An antibody Fv against an Acinetobacter baumannii oxidoreductase

Our target is an SDR family NAD(P)-dependent oxidoreductase from Acinetobacter baumannii, possibly just one domain of it. The site spans a strand, its adjoining loops and the neighbouring helices, and mixes hydrophobic side chains with acidic and basic patches.

Here is the target: MKKITKQNILITGASSGVGKMLVKELKSVFNIVTISRRVENIIKDNPEVMAYSCDVSNKVELLETLDLINRKVGHCSYIINCAGVLDAGLSSFTNI

And here is the starting Fv: VH: EVKLVESGGGLVQPGGSLSLSCAASGFTFSDHAMTWVRQPPGKALEWLALIYSKSMGYTTEYSASVKGRFTISRDNSQSILYLQMNALRAEDSATYYCTRDRYSLPFLEYWGQGTTLTVSS VL: DIQMTQSPASLSVSVGETVTITCRATKNVNFNVAWYQQKQGRSPQLLVYAADFLKDGVPSRFSGSGSGTQFSLRINSLQSEDFGNYYCQHTRMSPYTFGGGTKLEIK

Backbone model:
Amino acid sequence: MKKITKQNILITGASSGVGKMLVKELKSVFNIVTISRRVENIIKDNPEVMAYSCDVSNKVELLETLDLINRKVGHCSYIINCAGVLDAGLSSFTNI
Amino acid sequence: EVKLVESGGGLVQPGGSLSLSCAASGFTFSDHAMTWVRQPPGKALEWLALIYSKSMGYTTEYSASVKGRFTISRDNSQSILYLQMNALRAEDSATYYCTRDRYSLPFLEYWGQGTTLTVSS
Amino acid sequence: DIQMTQSPASLSVSVGETVTITCRATKNVNFNVAWYQQKQGRSPQLLVYAADFLKDGVPSRFSGSGSGTQFSLRINSLQSEDFGNYYCQHTRMSPYTFGGGTKLEIK
Repeated sequence: MKKITKQNILITGASSGVGKMLVKELKSVFNIVTISRRVENIIKDNPEVMAYSCDVSNKVELLETLDLINRKVGHCSYIINCAGVLDAGLSSFTNI
Repeated sequence: EVKLVESGGGLVQPGGSLSLSCAASGFTFSDHAMTWVRQPPGKALEWLALIYSKSMGYTTEYSASVKGRFTISRDNSQSILYLQMNALRAEDSATYYCTRDRYSLPFLEYWGQGTTLTVSS
Repeated sequence: DIQMTQSPASLSVSVGETVTITCRATKNVNFNVAWYQQKQGRSPQLLVYAADFLKDGVPSRFSGSGSGTQFSLRINSLQSEDFGNYYCQHTRMSPYTFGGGTKLEIK
């Protein structure tokens, strides 16, 4: 029997709007990690999701959070940035 | 060197008020969430209140045990964390610790030496 | 709120032994658990974060493990300086509650 490991996906801006809908739609297929300023509602609605509180516009905070994610869950196959900010740290994380 | 020094503890009668402070040095104060934790004599650690970093808007969270009676605040120009404690009760007697997170990750990376509050009549 | 139940409440062991302290969360916290050591008369110090990452400078005889709701702190080859109190804490969401503690006494 072939074992299929769920791929990891990082979603930023996951607390509202498109990001929130993506978490809901993708959580059955992917291991979801989220970054958003507030995590309480994400966790309440999605207890299985690895949600981290972080402002993606703060480079030091973002890099610390991404380091934790990488060391704990490893490579993310996909990144969906719904926070609307491109950051060098997030770009580095997307480069395999 | 990260340094956290609490002060302002003492003896207070039930129903009284007291303000604790924590002087912070050795890091950029506004980049970090700060937390108060207390420990009654011979008892376990109790998480009390958190104030977030500048990037998180300095918002606050409280345990149910102190919400409405205690107020956490910060003076970012002087690098001082505060805890205003009102309507004090005997069960508030404890050593109070000032703590710092790792940026906004909520584990308590650095701790002060503590300051002791005793509430008795 | 998420509660942490820690066991045992106390242990009395000899230098050189291996000990394991456990902590159970009432809800899934993924790997969001920290462990602290508090020596007699001193402030707590962080040992482990994210369930199994050692803080820099913590001796490798300490290790954390677990995920979800079950977590452990293991101390191999116990040293005389390891006695004191140990606390777990979940770091999933506010309030970030602590376990009840484990007193580790060295014979």

Numbering is sequential along each chain, with no antibody scheme applied. At the outset, the heavy chain covers target Arg37 and the helix around Glu61, while the light chain reaches from target Ile43 across Met50 to Lys72. Every structure and every change in binding we discuss is a computed prediction, with nothing measured in the lab. Each mutant is built on, and compared with, the best so far, which we call the working design.

1. We begin with light Asn32 to Asp, in CDR-L1, and the mutant is predicted to bind better. Asn only grazes target Tyr52, whereas Asp hydrogen-bonds to it, plausibly because a carboxylate is a good acceptor for the phenolic hydroxyl. Light Phe31 loses its packing against target Met50 and Tyr52. We keep the swap.

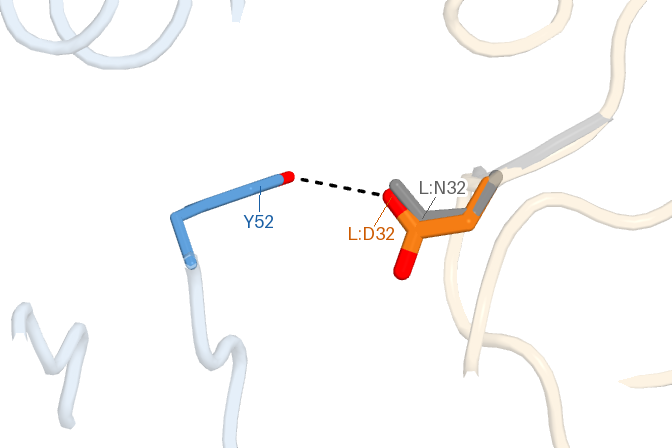
Light Asn32 to Asp beside target Tyr52, with the old side chain gray, the new one orange and the target blue. Here and below, any dashes link polar atoms that lie close in one sampled model; the text counts only contacts that most of the models share.

2. Heavy Met56 to Glu, in CDR-H2, with heavy Ser104 to Leu, in CDR-H3, ranks far lower. Met56 rests on target Arg37 and Cys54, and Ser104 hydrogen-bonds to target Glu61 and the Ser53 backbone. Leu cannot make those bonds, but the mutant has no reliable placement, so we cannot apportion blame.

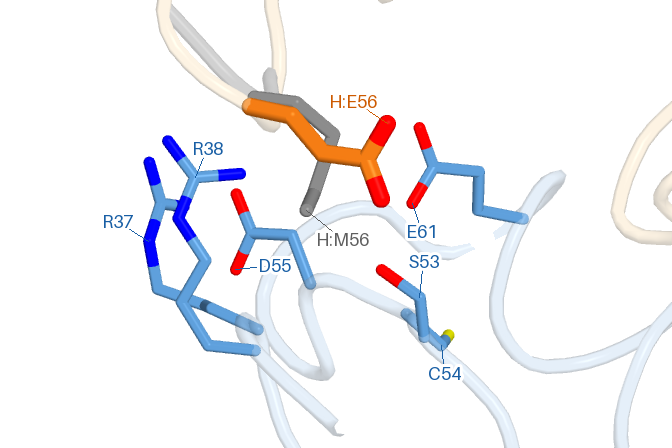
Heavy Met56 to Glu, laid onto the working design's pose near target Arg37 and Cys54.

3. Next come heavy Tyr103 to Phe, light Phe53 to Leu and light Ser94 to Gly, which together rank higher. In CDR-H3, Phe103 still covers target Val60, Glu61 and Glu64; in CDR-L2, Leu53 still lies against target Arg71 and Lys72. Position 94, in CDR-L3, makes no lasting contact either way. Heavy Leu105 gains packing on target Leu68, and light Ala50 on target Lys72, perhaps outweighing a lost hydrogen bond from light Tyr49 to target Arg71. All three swaps go forward.

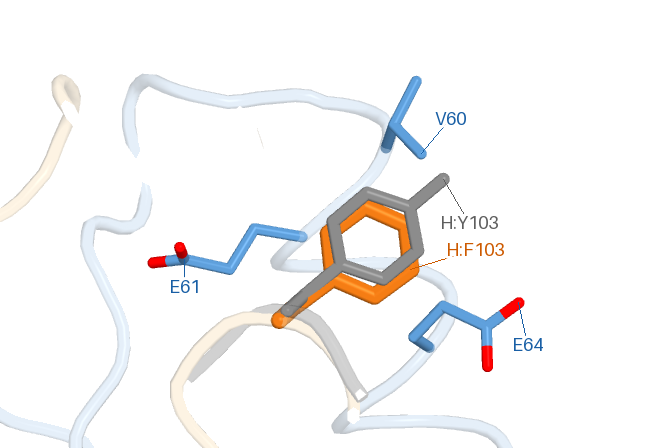
Heavy Tyr103 to Phe, with target Val60, Glu61 and Glu64.

4. Light Phe31 to Leu, Tyr49 to Phe and Leu53 to Asp give a mutant predicted to bind worse. Asp53 forms salt bridges with target Arg71 and Lys72, and Leu31 still touches that lysine. However, framework position 49 comes off target Leu68, and light Asp32 loses its hydrogen bond. The new charge pairs apparently do not repay the losses.

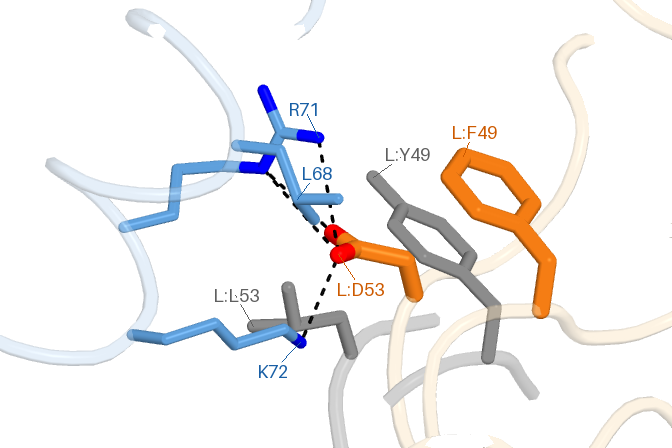
Light Leu53 to Asp and Tyr49 to Phe, with target Leu68, Arg71 and Lys72.

5. With heavy Tyr58 to Glu and light Met93 to Leu, the ranking is about the same. Position 58, in CDR-H2, has no stable contact in either form, and Leu93, in CDR-L3, covers target Glu40 and Ile43 as Met does. The working design stands.

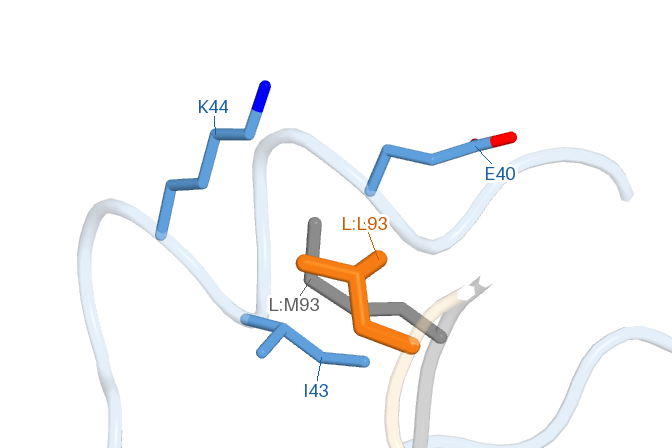
Light Met93 to Leu, with target Glu40, Ile43 and Lys44.

6. Now take heavy Met56 to Leu, heavy Leu105 to Arg and light Arg92 to His: this mutant ranks far lower. Leu56 trades target Cys54 for Arg38, and Arg105 leaves target Tyr52 and Leu68 for Thr65. His92 keeps target Ile43 but lacks arginine's hydrogen bonds to the backbone of target Pro47 and Val49. Any of these could contribute.

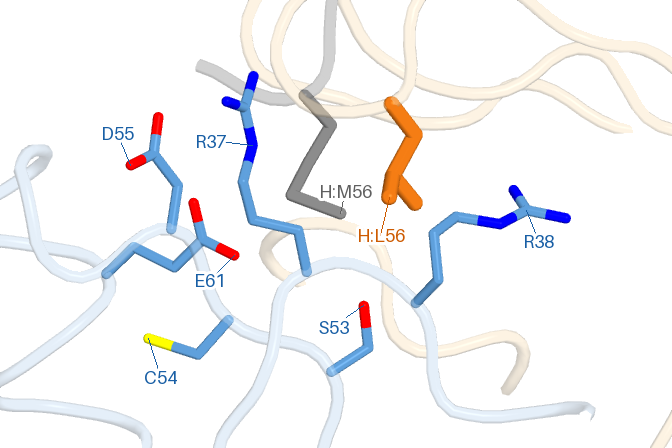
Heavy Met56 to Leu, with target Arg37, Arg38 and Cys54.

7. Light Asp32 to Ser, on its own, is predicted to bind far worse. The hydrogen bond to target Tyr52 disappears, and Ser finds no steady partner, probably because it is shorter and uncharged. Light Phe31 and Tyr49 regain contacts, but that does not rescue it.

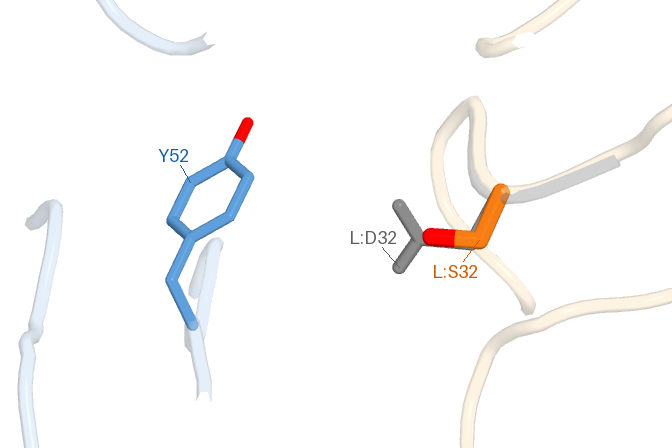
Light Asp32 to Ser, beside target Tyr52.

8. Swapping light Asp32 to Asn and light Arg92 to Tyr puts the mutant far lower, with no dependable pose. We have replaced the hydrogen-bond partners of both target Tyr52 and the target backbone at Pro47 and Val49, and cannot separate the effects here.

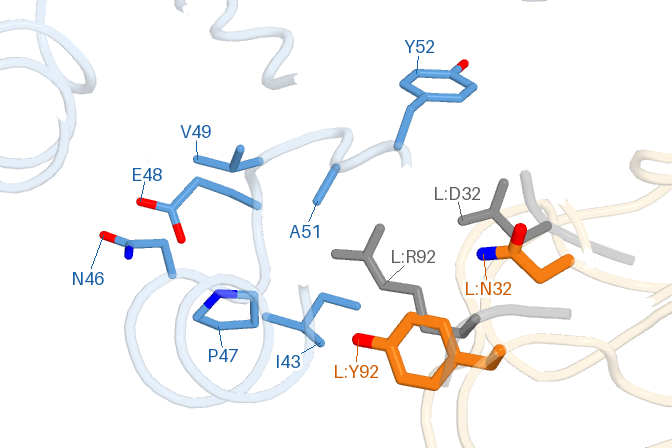
Light Arg92 to Tyr and Asp32 to Asn, with target Ile43, Pro47, Val49 and Tyr52.

9. Heavy Phe103 to Lys with heavy Ser104 to Gln is predicted to bind far worse. Lys might seem suited to an acidic helix, yet of the ring's three partners it keeps only target Glu64, without a salt bridge. Gln104 touches target Glu61 but gives up the bond to the target Ser53 backbone. Shape may matter more than charge here.

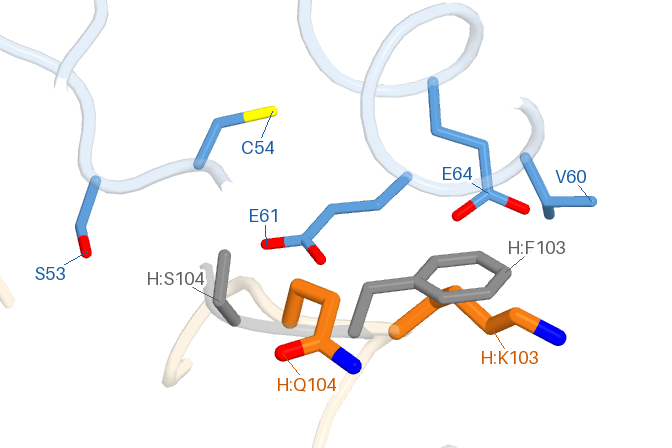
Heavy Ser104 to Gln and Phe103 to Lys, with target Ser53, Val60, Glu61 and Glu64.

10. The pairing of heavy Leu105 to Asn and light Leu53 to Lys ranks far lower. Its pose is too uncertain to read, so we reason from the old contacts. Asn would put a polar group against target Tyr52 and Leu68, and Lys a positive charge beside target Arg71 and Lys72.

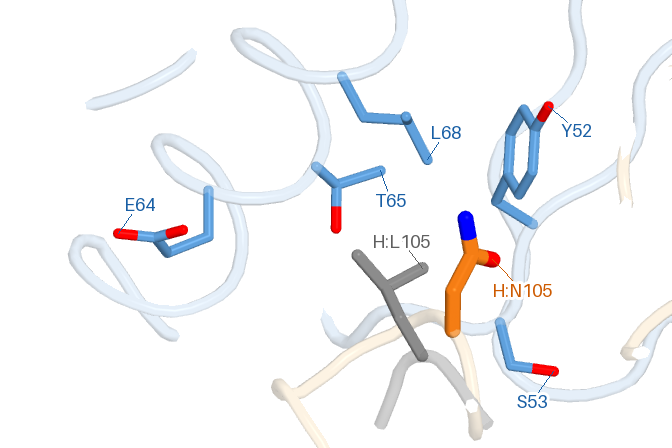
Heavy Leu105 to Asn, laid onto the working design's pose near target Tyr52 and Leu68.

11. For light Asp52 to Tyr, in CDR-L2, predicted binding is far worse, and no convincing complex emerges. Asp52 forms a salt bridge with target Lys72, which a bulky neutral ring cannot do. As this is a lone swap, that charge pair looks important.

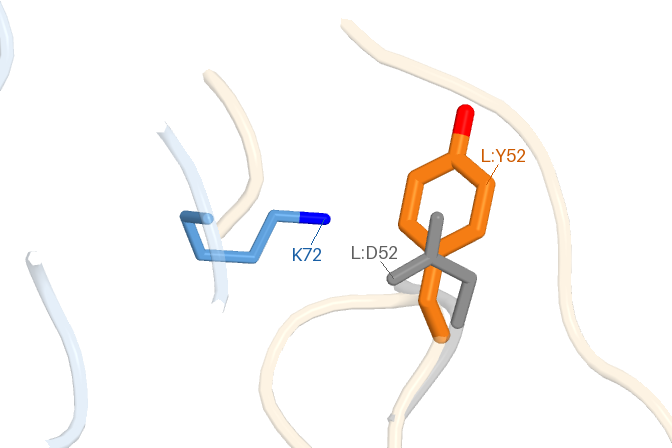
Light Asp52 to Tyr, laid onto the working design's pose beside target Lys72.

12. Light Arg92 to Tyr, this time alone, ranks far lower and cannot be placed reliably. Arg lies along target Ile43 while donating hydrogen bonds to the backbone of target Pro47 and Val49. A single hydroxyl is presumably a poor substitute for the guanidinium group.

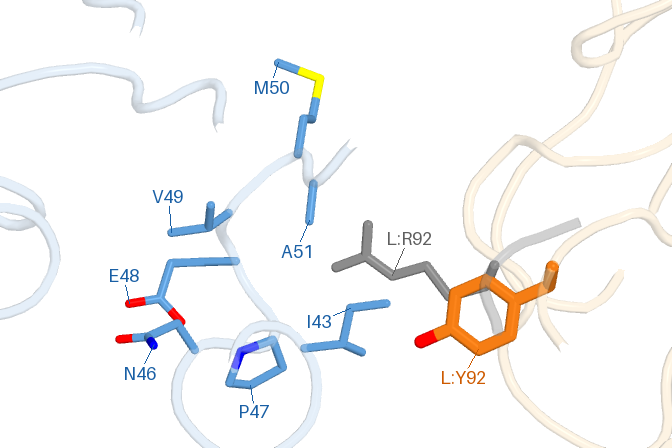
Light Arg92 to Tyr, with target Ile43, Pro47 and Val49.

13. Heavy Asp101 to Asn, in CDR-H3, with light Tyr96 to Phe, in CDR-L3, is predicted to bind better. Neither position holds a target contact before or after. Elsewhere, heavy Asp31 gains a hydrogen bond to target Asn58, and light Met93 reaches target Lys44. Meanwhile heavy Leu105 leaves target Leu68, and the bonds from heavy Ser55 to target Glu61 and light Asp32 to target Tyr52 go. The contacts do not clearly explain the gain. Both swaps join the working design.

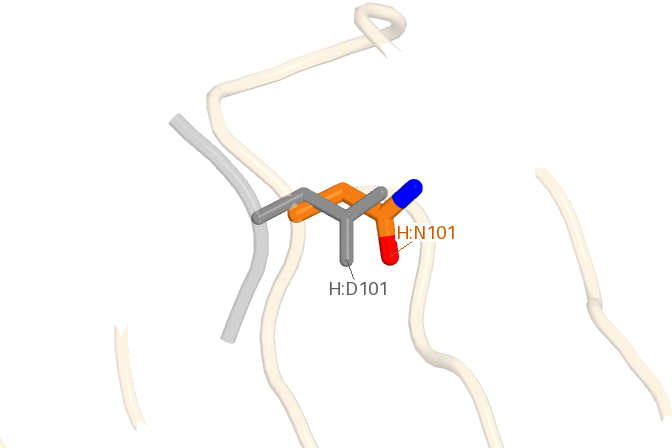
Heavy Asp101 to Asn, with no target residue close enough to draw.

14. Combine heavy Phe103 to Tyr with light Arg92 to Tyr, and the mutant ranks lower. Tyr103 loses target Val60, while Tyr92 keeps target Ile43 and the Pro47 bond but misses Val49. Light Asn30 picks up backbone bonds to that target loop, apparently without making up the difference.

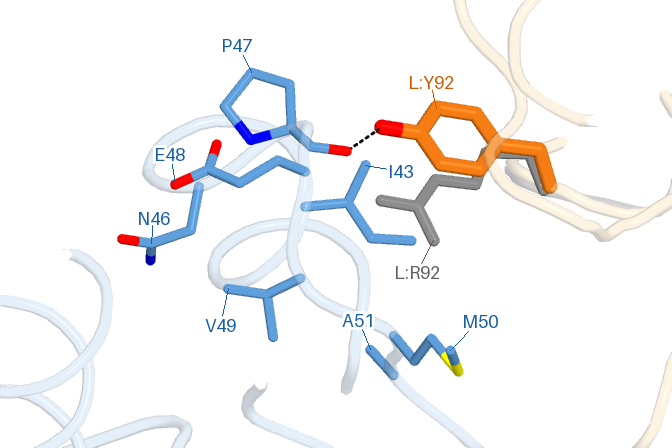
Light Arg92 to Tyr, near target Ile43 and the stretch from Asn46 to Ala51.

15. Light Asn28 to Met, in CDR-L1, leaves predicted binding essentially unchanged. Asn skims target Pro47 and Glu48; Met settles against the proline, and light Asn30 adds a bond to the target Val49 backbone. This extra contact seems to count for little, and we leave the swap behind.

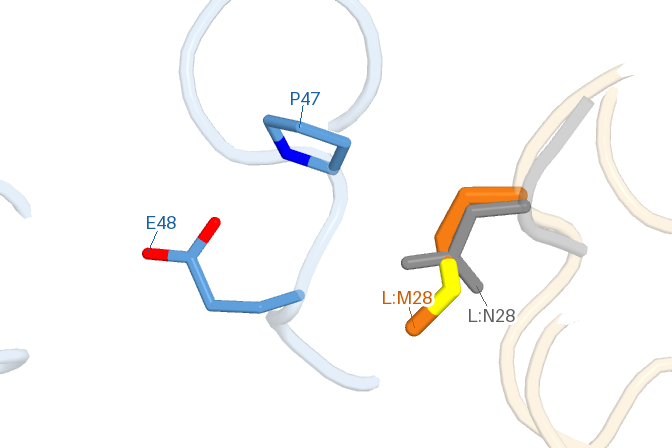
Light Asn28 to Met, with target Pro47 and Glu48.

16. Heavy Ser55 to Gly with light Tyr49 to Arg ranks about level. In CDR-H2, Gly keeps the backbone hydrogen bond to target Arg37 but loses target Asp55. Arg49 gives up target Leu68 and brings a like charge near Arg71. A new salt bridge from heavy Arg102 to target Glu64, among other gains, may compensate. Neither swap is kept.

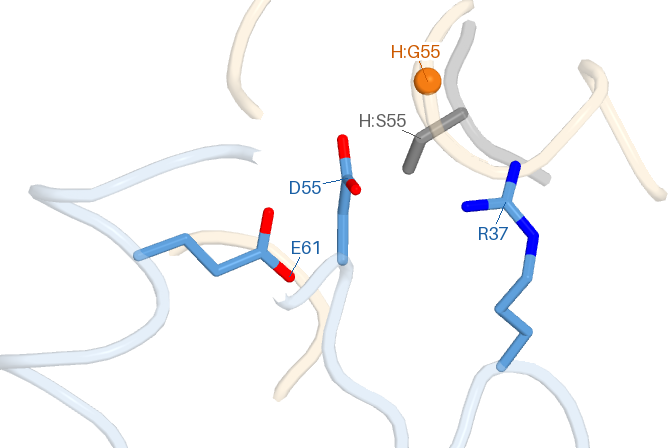
Heavy Ser55 to Gly, with target Arg37, Asp55 and Glu61.

17. With light Ala51 to Tyr and Leu53 to Phe, both in CDR-L2, the mutant is predicted to bind far worse. Tyr51 presses on target Lys72, which Ala only brushes, and Phe53 keeps the same partners as Leu. Crowding is possible, but the contacts do not explain the drop.

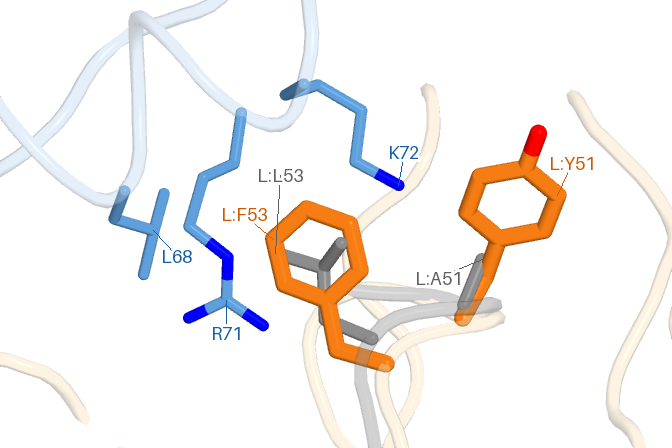
Light Leu53 to Phe and Ala51 to Tyr, with target Leu68, Arg71 and Lys72.

18. Light Phe31 to Asn plus light Tyr49 to Arg ranks lower. Asn31 keeps target Lys72 but loses Met50. Arg49 still touches target Leu68 but trades a hydrogen bond to Arg71 for a nearby like charge, and heavy Arg102 again pairs with target Glu64. Since mutant 16 tolerates Arg49, suspicion falls on the missing Phe31 ring, though neither swap is tested alone.

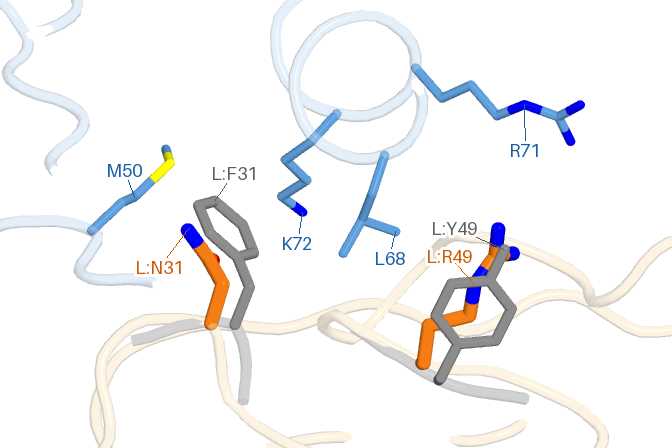
Light Tyr49 to Arg and Phe31 to Asn, with target Met50, Leu68, Arg71 and Lys72.

The best design overall is mutant 13, which ranks far higher than the start and has a confidently predicted interface. It carries heavy Asp101 to Asn and Tyr103 to Phe, with light Asn32 to Asp, Phe53 to Leu, Ser94 to Gly and Tyr96 to Phe.

Here is its sequence: VH: EVKLVESGGGLVQPGGSLSLSCAASGFTFSDHAMTWVRQPPGKALEWLALIYSKSMGYTTEYSASVKGRFTISRDNSQSILYLQMNALRAEDSATYYCTRNRFSLPFLEYWGQGTTLTVSS VL: DIQMTQSPASLSVSVGETVTITCRATKNVNFDVAWYQQKQGRSPQLLVYAADLLKDGVPSRFSGSGSGTQFSLRINSLQSEDFGNYYCQHTRMGPFTFGGGTKLEIK

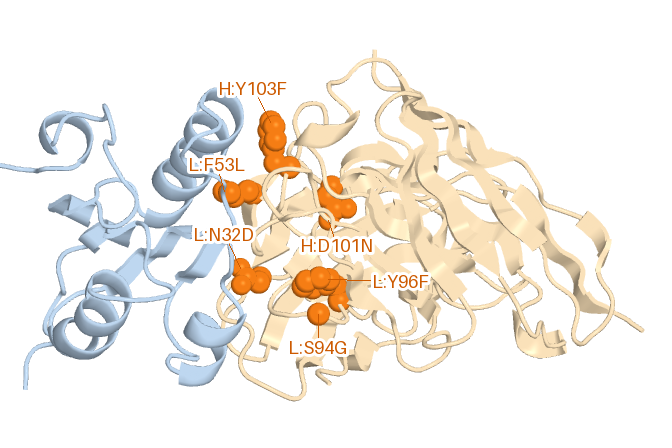
The whole final complex, target pale blue and binder pale orange, with side chains that differ from the start as orange spheres.

So what does this target want? The single swaps speak most clearly: the predictions favor light Asp52 opposite target Lys72, light Arg92 on the backbone of target Pro47 and Val49, and Asp at light 32, although its bond to target Tyr52 is absent from the final model.

The combined swaps suggest, less firmly, hydrophobic packing around these polar anchors: heavy Phe103 on the target helix from Val60 to Glu64, heavy Leu105 on target Tyr52, heavy Met56 on target Arg37 and Cys54, light Phe31 on target Met50, and light Leu53 along target Arg71 and Lys72. A small hydrogen-bonding side chain seems to suit heavy 104, while light 28 and 93 allow some latitude. The predictions disfavor tyrosine at light 52 or 92 and, in the combinations tried, extra bulk in CDR-L2 and charged or polar replacements for those packing residues, even where the charges look complementary.